Scientist: The binder covers a patch of loops and helices, part charged and part hydrophobic, on D-glycero-beta-D-manno-heptose 1,7-bisphosphate 7-phosphatase from Shewanella xiamenensis.

The target is: MKVVFLDRDGVINVEKNYLYKIEDFEFVDGVIPALKSLKSEGFSFVVITNQAGIGRGYYTEEQYHTLTRYYLDILQREGIEVLKVYFCPHHPLKGVGKYLMDCSCRKPNPGMLLEAQVAFNINMSESIMFGDKISDILAAKAANVGRSILLRSGHPLCEDDLVVADAVYDSLIDYTTKHGY

The starting nanobody is: QVKLEESGGGSVQTGGSLRLTCAASGRTSRVETYGWFRQAPGKEREFVSGIILVVGLTGYADSVKGRFTISRDNAKNTVDLQMNSLKPEDTAIYYCAASGDVDWSTDPDEWDYWGQGTQVTVSS

This is the structural model for those sequences.
């Protein structure tokens, strides 16, 4: 099984800084057609997201799960199934209570990617990671994901940061357009 | 806790240079990224430069790219900002910032620790 690993913020949805409300959720332009194109190439989908807003006390796990069900339901109606969403609520410096932790799951640590690999028997060398931050690329490389790609659709990138990734595109739809339909 | 102390500020003529230093102390083993921000009177605090420690990767705001250089001295646990070709619009209080994230952000709210700031004044 080959997988597209997706960050959520800045890849699937427009970055809104600690997004947790359904009314604030907005898909990145072209993400749904791009996911359909990747599906037609034989990829399954897994979401890998840091959600330090939970650990910082800005919103709850329940609010996070409510938003997650919302956008996954929309994707499913469009014929796009996400195998699983992995999230890390921890922060090693600003976490509150049980969330104050230097965990193995928070990107750039590869823990969530490795858990998905075991759960679904994923062929990492045939798989791709898309993210908008350096931590996404480092997590993918640490998990031996075959390609790691930065997108300009979320977190601002400096041109010097671009050498860390295997490639850089403006958005997920920019990638799929340039690699054919 | 992480403590950040800026030094090297002062007054300089247009076209001059200054070197700012940020000395980090305390629980610094968990810091992944350092940055510099600046705030002119009546304006919002704005990103100047950042450095991601694990990969040595640097980033710059467009307004300072080519003129400013951020660097790390691991032995001294310091982060410096070399500022060349200074302009009157570079006049501001410069703040050192630190984050536990392996990423830098232009949003001040994404940074975990801050210094007290050092004044830089560029006269015409």
């Amino acid at each position: 099984m080959k997988v597209v690993f997706l960050d959520r913020d800045g890849v699937i949805n427009v970055e809104k800084n600690y997004l947790y409300k359904i009314e604030d959720f907005e898909f990145v332009d072209g993400v749904i057609p791009a996911l359909k194109s990747l599906k037609s190439e034989g990829f399954s989908f897994v979401v890998i997201t840091n959600q330090a807003g939970i650990g910082r006390g800005y919103y709850t796990e329940e609010q996070y799960h409510t938003l997650t069900r919302y956008y996954l339901d929309i994707l499913q109606r469009e014929g796009i199934e996400v195998l699983k969403v992995y999230f890390c609520p921890h922060h090693p410096l600003k976490g509150v209570g049980k969330y104050l932790m230097d965990c193995s799951c928070r990107k750039p640590n590869p823990g969530m990617l490795l858990e998905a690999q075991v759960a679904f028997n994923i062929n990492m060398s045939e798989s791709i990671m898309f993210g908008d931050k350096i931590s996404d690329i480092l997590a993918a490389k640490a998990a031996n994901v075959g390609r790691s790609i930065l997108l300009r659709s979320g977190h601002p990138l400096c041109e010097d940061d671009l050498v860390v990734a295997d490639a850089v595109y403006d958005s997920l739809i920019d990638y799929t357009t340039k690699h054919g339909y | 806790q992480v403590k950040l102390e800026e030094s090297g500020g002062g007054s300089v003529q247009t076209g001059g240079s200054l070197r700012l230093t940020c000395a980090a102390s305390g629980r610094t083993s968990r810091v992944e990224t350092y940055g510099w921000f600046r705030q002119a009177p009546g304006k919002e605090r704005e990103f100047v430069s950042g450095i991601i420690l694990v990969v040595g990767l640097t980033g710059y705001a467009d307004s300072v790219k080519g003129r400013f250089t951020i660097s790390r001295d691991n032995a001294k646990n310091t982060v410096d900002l070399q500022m060349n070709s200074l302009k009157p619009e570079d006049t501001a209080i410069y703040y050192c910032a630190a984050s536990g994230d392996v990423d830098w952000s232009t949003d001040p709210d994404e940074w975990d620790y801050w210094g007290q700031g050092t004044q830089v004044t560029v006269s015409s």

Colleague: All the structures and outcomes here are computed, and none is measured. Numbering runs sequentially along each chain, without an antibody scheme.

Scientist: What does V to I at position 54, in the binder's CDR2, do?

Colleague: The valine grazes target L138, and predicted binding is unchanged. Isoleucine also only grazes it, so the extra carbon seems to add little. Elsewhere, binder K65 gains a salt bridge to target E159. The start remains the working design.

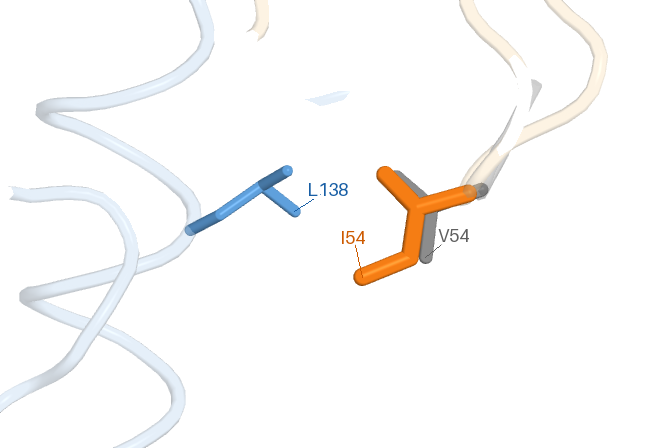
V to I at binder position 54 near target L138, with the old side chain gray, the new one orange and the target blue. The close-ups each come from a single predicted structure, whose polar contacts are dashed; the discussion ignores those that don't recur across predictions.

Scientist: And W to I at position 104, in CDR3?

Colleague: The tryptophan rests against target C158 and D161, and its backbone hydrogen-bonds to H155. The variant is about as likely to bind, by the model, and is not kept. Its pose is uncertain, but the large ring appears dispensable.

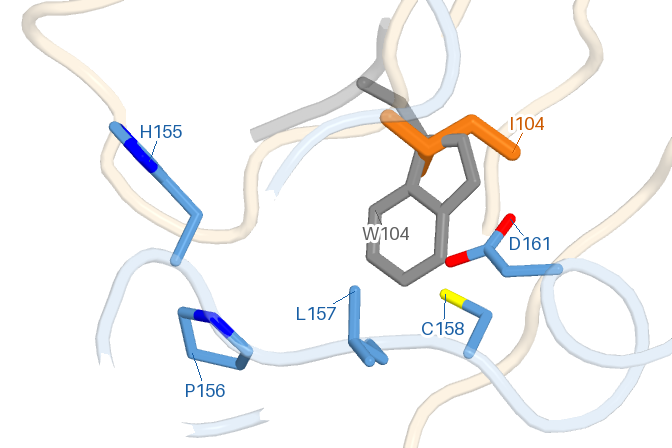
W to I at binder position 104, with target H155, C158 and D161.

Scientist: What about D to Q at position 101, also in CDR3?

Colleague: The aspartate forms a salt bridge with target R106 and a hydrogen bond with H91. This variant is predicted to bind worse. It has no reliable pose, but neutral glutamine cannot supply the charge that pairs with arginine, which may explain the loss.

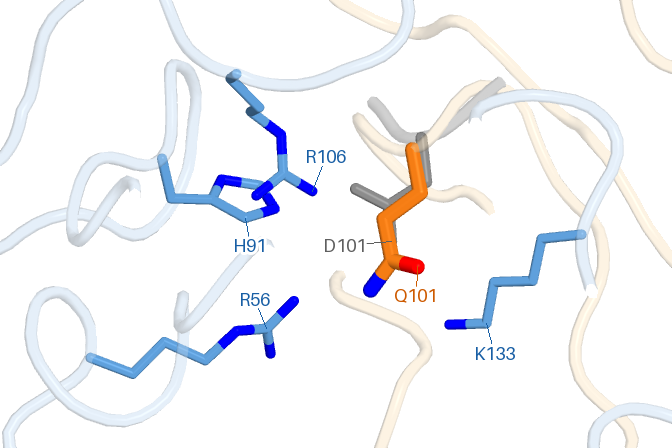
D to Q at binder position 101, with target H91 and R106.

Scientist: Suppose CDR3 takes E to R at position 110?

Colleague: The glutamate lies against target Y18 and hydrogen-bonds to it. Predicted binding stays about level, so the working design stands. Arginine instead touches and hydrogen-bonds to target N17, but sits near the positive K133. Repulsion may offset what it gains.

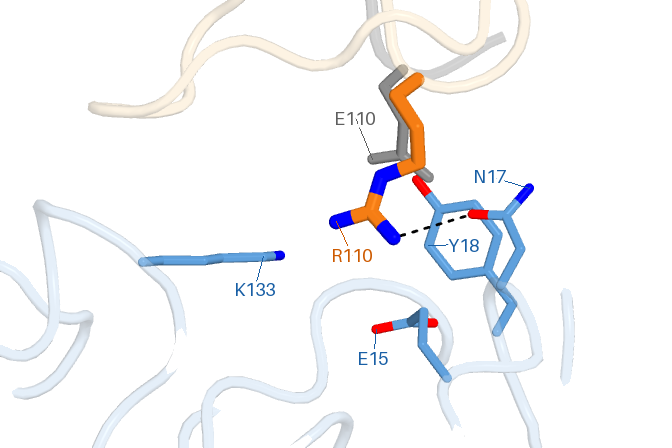
E to R at binder position 110, with target N17, Y18 and K133.

Scientist: How about L to F at position 57 together with T to P at position 106?

Colleague: In CDR2, the leucine contacts target I134, D160 and D161, while the CDR3 threonine brushes P156. The pair is less likely to bind, by the model, and the pose is uncertain. The ring might fit poorly or proline might constrain the loop, but their effects can't be separated.

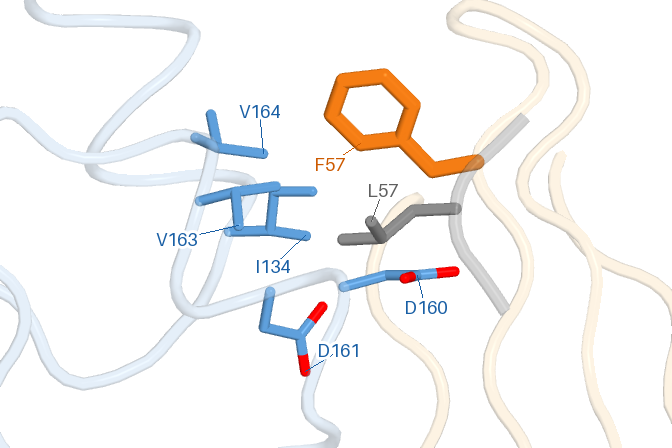
L to F at binder position 57, with target I134, D160 and D161.

Scientist: In CDR1, what does R to T at position 27 do?

Colleague: The arginine only skims target P92. The model finds this variant about equally likely to bind, and it is left aside. Threonine makes no lasting contact, suggesting that this position contributes little.

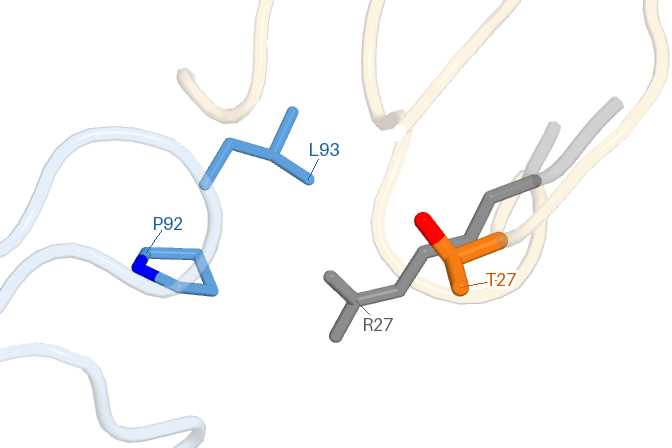
R to T at binder position 27, with target P92 and L93.

Scientist: And T to D at position 106?

Colleague: That is the threonine brushing target P156. The variant is predicted to bind better and becomes the working design. Aspartate has no consistent target contact, and binder D103 loses its packing against target S135, so the contacts don't explain the gain.

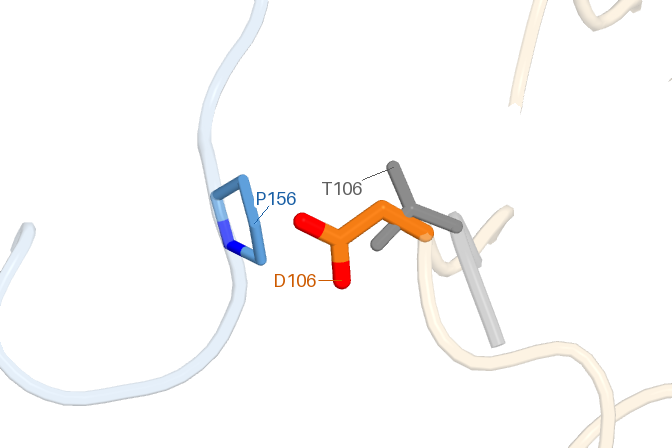
T to D at binder position 106, with target P156.

Scientist: What does V to I at position 54 do on this background?

Colleague: The valine still just reaches target L138. Predicted binding again holds steady, and valine stays. Isoleucine makes the same glancing contact, as expected at the interface's edge.

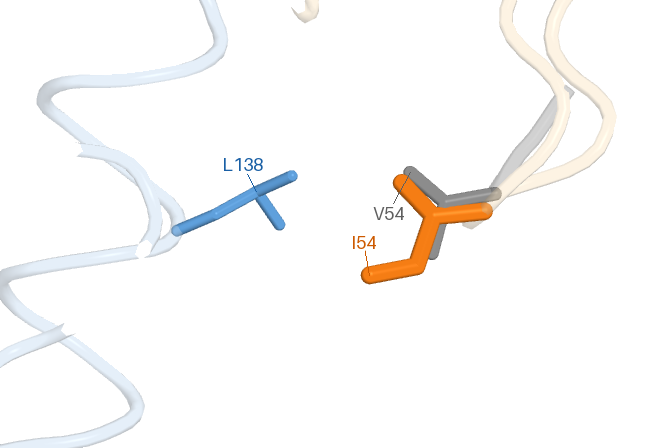
V to I at binder position 54, with target L138.

Scientist: What about W to S at position 104?

Colleague: The tryptophan now only lightly touches target H155, C158 and D161. The variant is predicted to bind about as well and is not adopted. Serine makes no stable contact. Binder V102 and D103 settle against target S135, and binder E110 gains a hydrogen bond to target Y18, while binder L57 leaves target I134. These shifts may balance out.

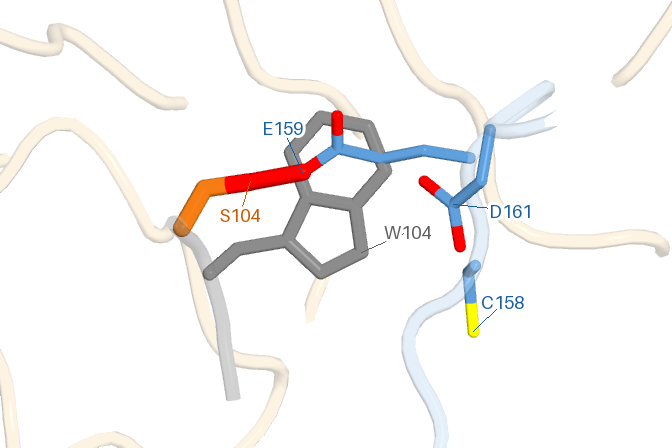
W to S at binder position 104, with target C158, E159 and D161.

Scientist: And L to K at position 57?

Colleague: Here the leucine sits against target I134 and D160. With lysine, the design is far less likely to bind, by the model. No dependable pose emerges. Despite the acidic residues nearby, placing a charge against hydrophobic I134 may be costly.

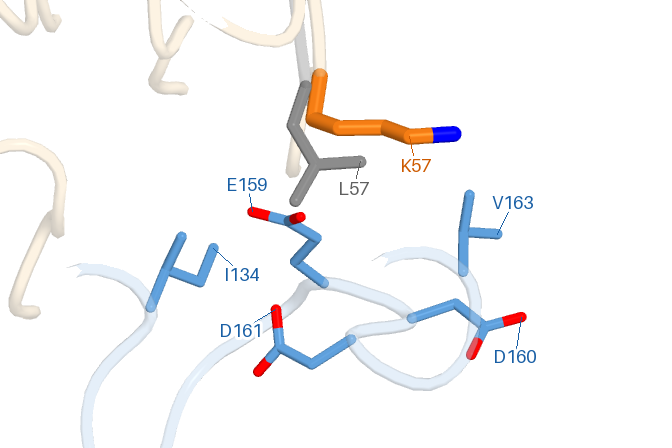
L to K at binder position 57, with target I134, D160 and D161.

Scientist: How does Y to W at position 113, at the end of CDR3, fare?

Colleague: The tyrosine lies against target L93 and K94. The variant is more likely to bind, by the model, and becomes the working design. Tryptophan contacts just L93, and its broader ring may cover that leucine better.

Other contacts shift too, so the cause is uncertain. Binder V102 gains target S135 and L138, and binder V55 moves from target L138 to V164. Binder R30 loses its packing against target L93, and binder D112 its salt bridge to target R56.

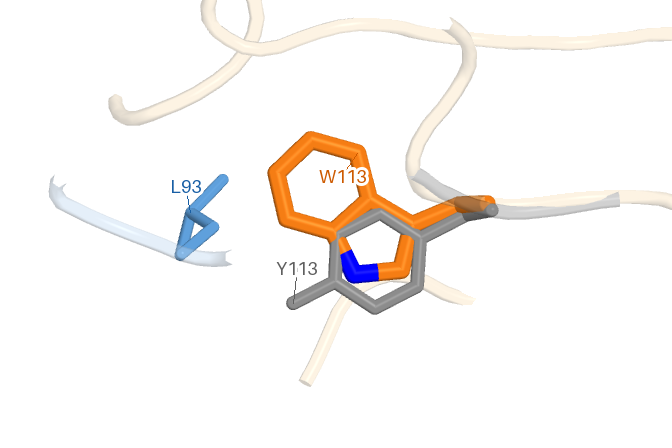
Y to W at binder position 113 beside target L93, with the old binder laid onto the new pose.

Scientist: What about R to S at position 30 with V to I at position 102?

Colleague: The CDR1 arginine grazes target P92 and L93, while the CDR3 valine nestles among P108, S135 and L138. Together the mutations are predicted to bind far worse, and the pose is unreliable. Isoleucine might crowd a snug site, but losing the arginine could matter too.

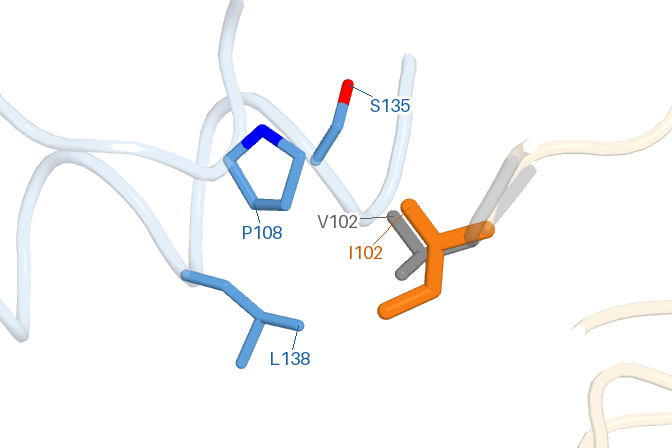
V to I at binder position 102, with target P108, S135 and L138.

Scientist: And D to Y at position 101?

Colleague: The aspartate holds its salt bridge to target R106. The model makes this variant far less likely to bind. Tyrosine hydrogen-bonds to target N50, S135 and the K107 backbone, and lies against R106, P108 and S135. Yet the salt bridge is gone, as is the one from binder D112 to target K94. As with glutamine, the missing negative charge is a plausible cause.

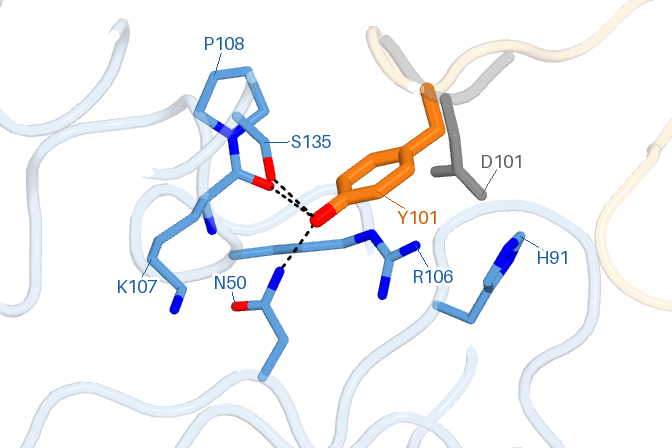
D to Y at binder position 101, with target N50, R106, K107, P108 and S135.

Scientist: What does T to N at position 58, in CDR2, do?

Colleague: The threonine makes slight contact with target C158. Predicted binding is much the same, so threonine stays. Asparagine's backbone hydrogen-bonds to target D160, and binder W104 gains contact with target C158. A backbone bond needs no particular side chain, which may be why the swap matters little.

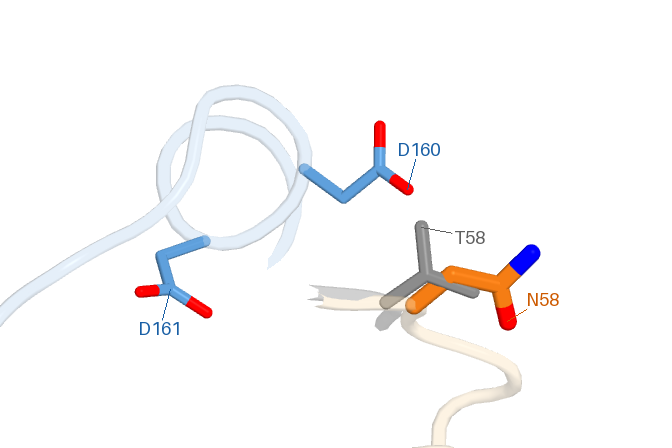
T to N at binder position 58, with target D160 and D161.

Scientist: How about G to I at position 100 with W to M at position 104?

Colleague: Both are in CDR3. The glycine scarcely reaches target L93, and the tryptophan's backbone hydrogen-bonds to H155. This variant is predicted to bind far better and becomes the working design. Isoleucine fits against target H91, P92 and L93, and methionine against L157 and C158. Binder D106 also meets target L157. Added hydrophobic packing probably helps, though neither mutation can be credited alone.

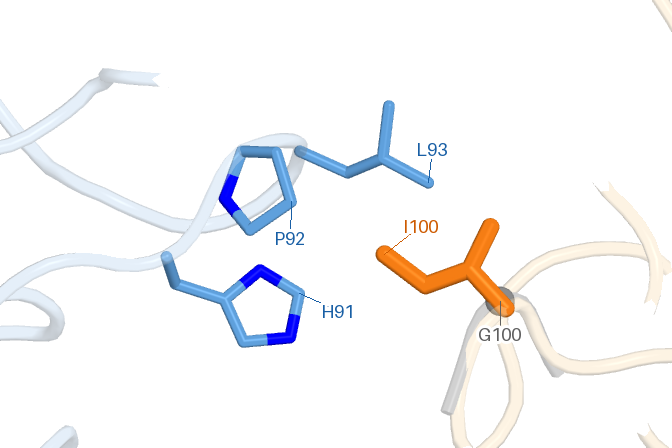
G to I at binder position 100, with target H91, P92 and L93.

Scientist: And L to F at position 57 with D to E at position 109?

Colleague: The leucine contacts target I134, C158 and D161, and the CDR3 aspartate's backbone hydrogen-bonds to R56 and K94. The variant is predicted to bind worse and is dropped. Glutamate keeps those bonds and adds one to target Y58. Phenylalanine keeps C158 and D161 but loses I134. That loss is a plausible cause, although phenylalanine is never tested alone.

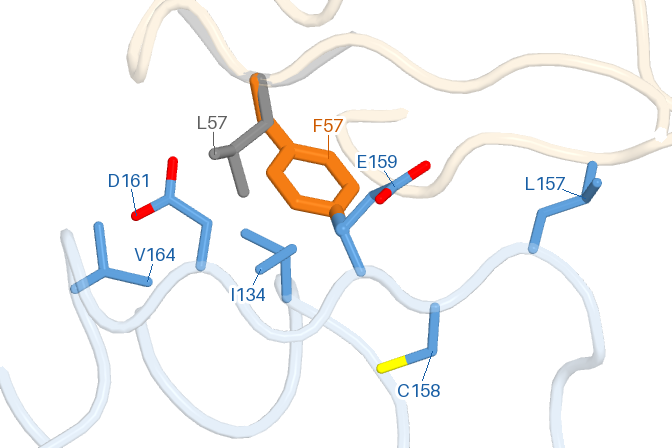
L to F at binder position 57, with target I134, C158 and D161.

Scientist: Which design comes out best overall?

Colleague: The one carrying G to I at position 100, W to M at position 104, T to D at position 106 and Y to W at position 113. It is predicted to bind far better than the start, with a confidently modelled interface.

Its sequence is: QVKLEESGGGSVQTGGSLRLTCAASGRTSRVETYGWFRQAPGKEREFVSGIILVVGLTGYADSVKGRFTISRDNAKNTVDLQMNSLKPEDTAIYYCAASIDVDMSDDPDEWDWWGQGTQVTVSS

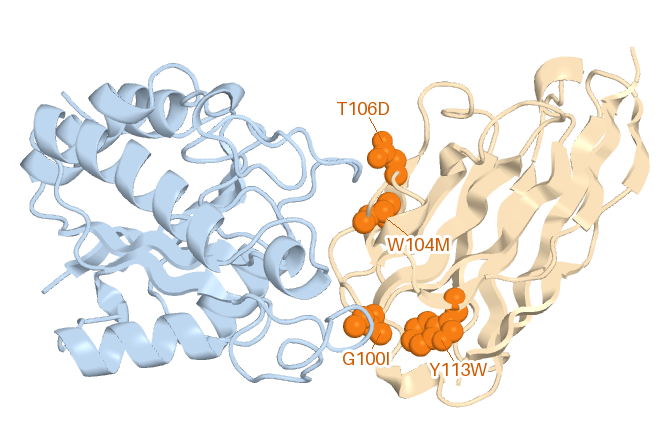
The final complex, with the target pale blue, the binder pale orange and the side chains that differ from the start as orange spheres.

Scientist: So what does this target want from a binder?

Colleague: The predictions favor a CDR3 that combines polar anchors with hydrophobic packing. Binder D101 supplies a negative charge for target R106. Binder D103 hydrogen-bonds to target I134 and S135, though it is never varied. Binder I100 and W113 cover the target loop around L93, M104 lies against target L157 and C158, and V102 fits by target P108 and L138. Aspartate is favored at binder position 106, for unclear reasons, and in CDR2 leucine is favored at 57, against target I134.

The predictions argue against removing the charge at binder position 101 or putting lysine at 57. Phenylalanine at 57 and isoleucine at 102 are suspect, but appear only in paired mutations. The substitutions tried at binder positions 27, 54, 58 and 110 make little predicted difference.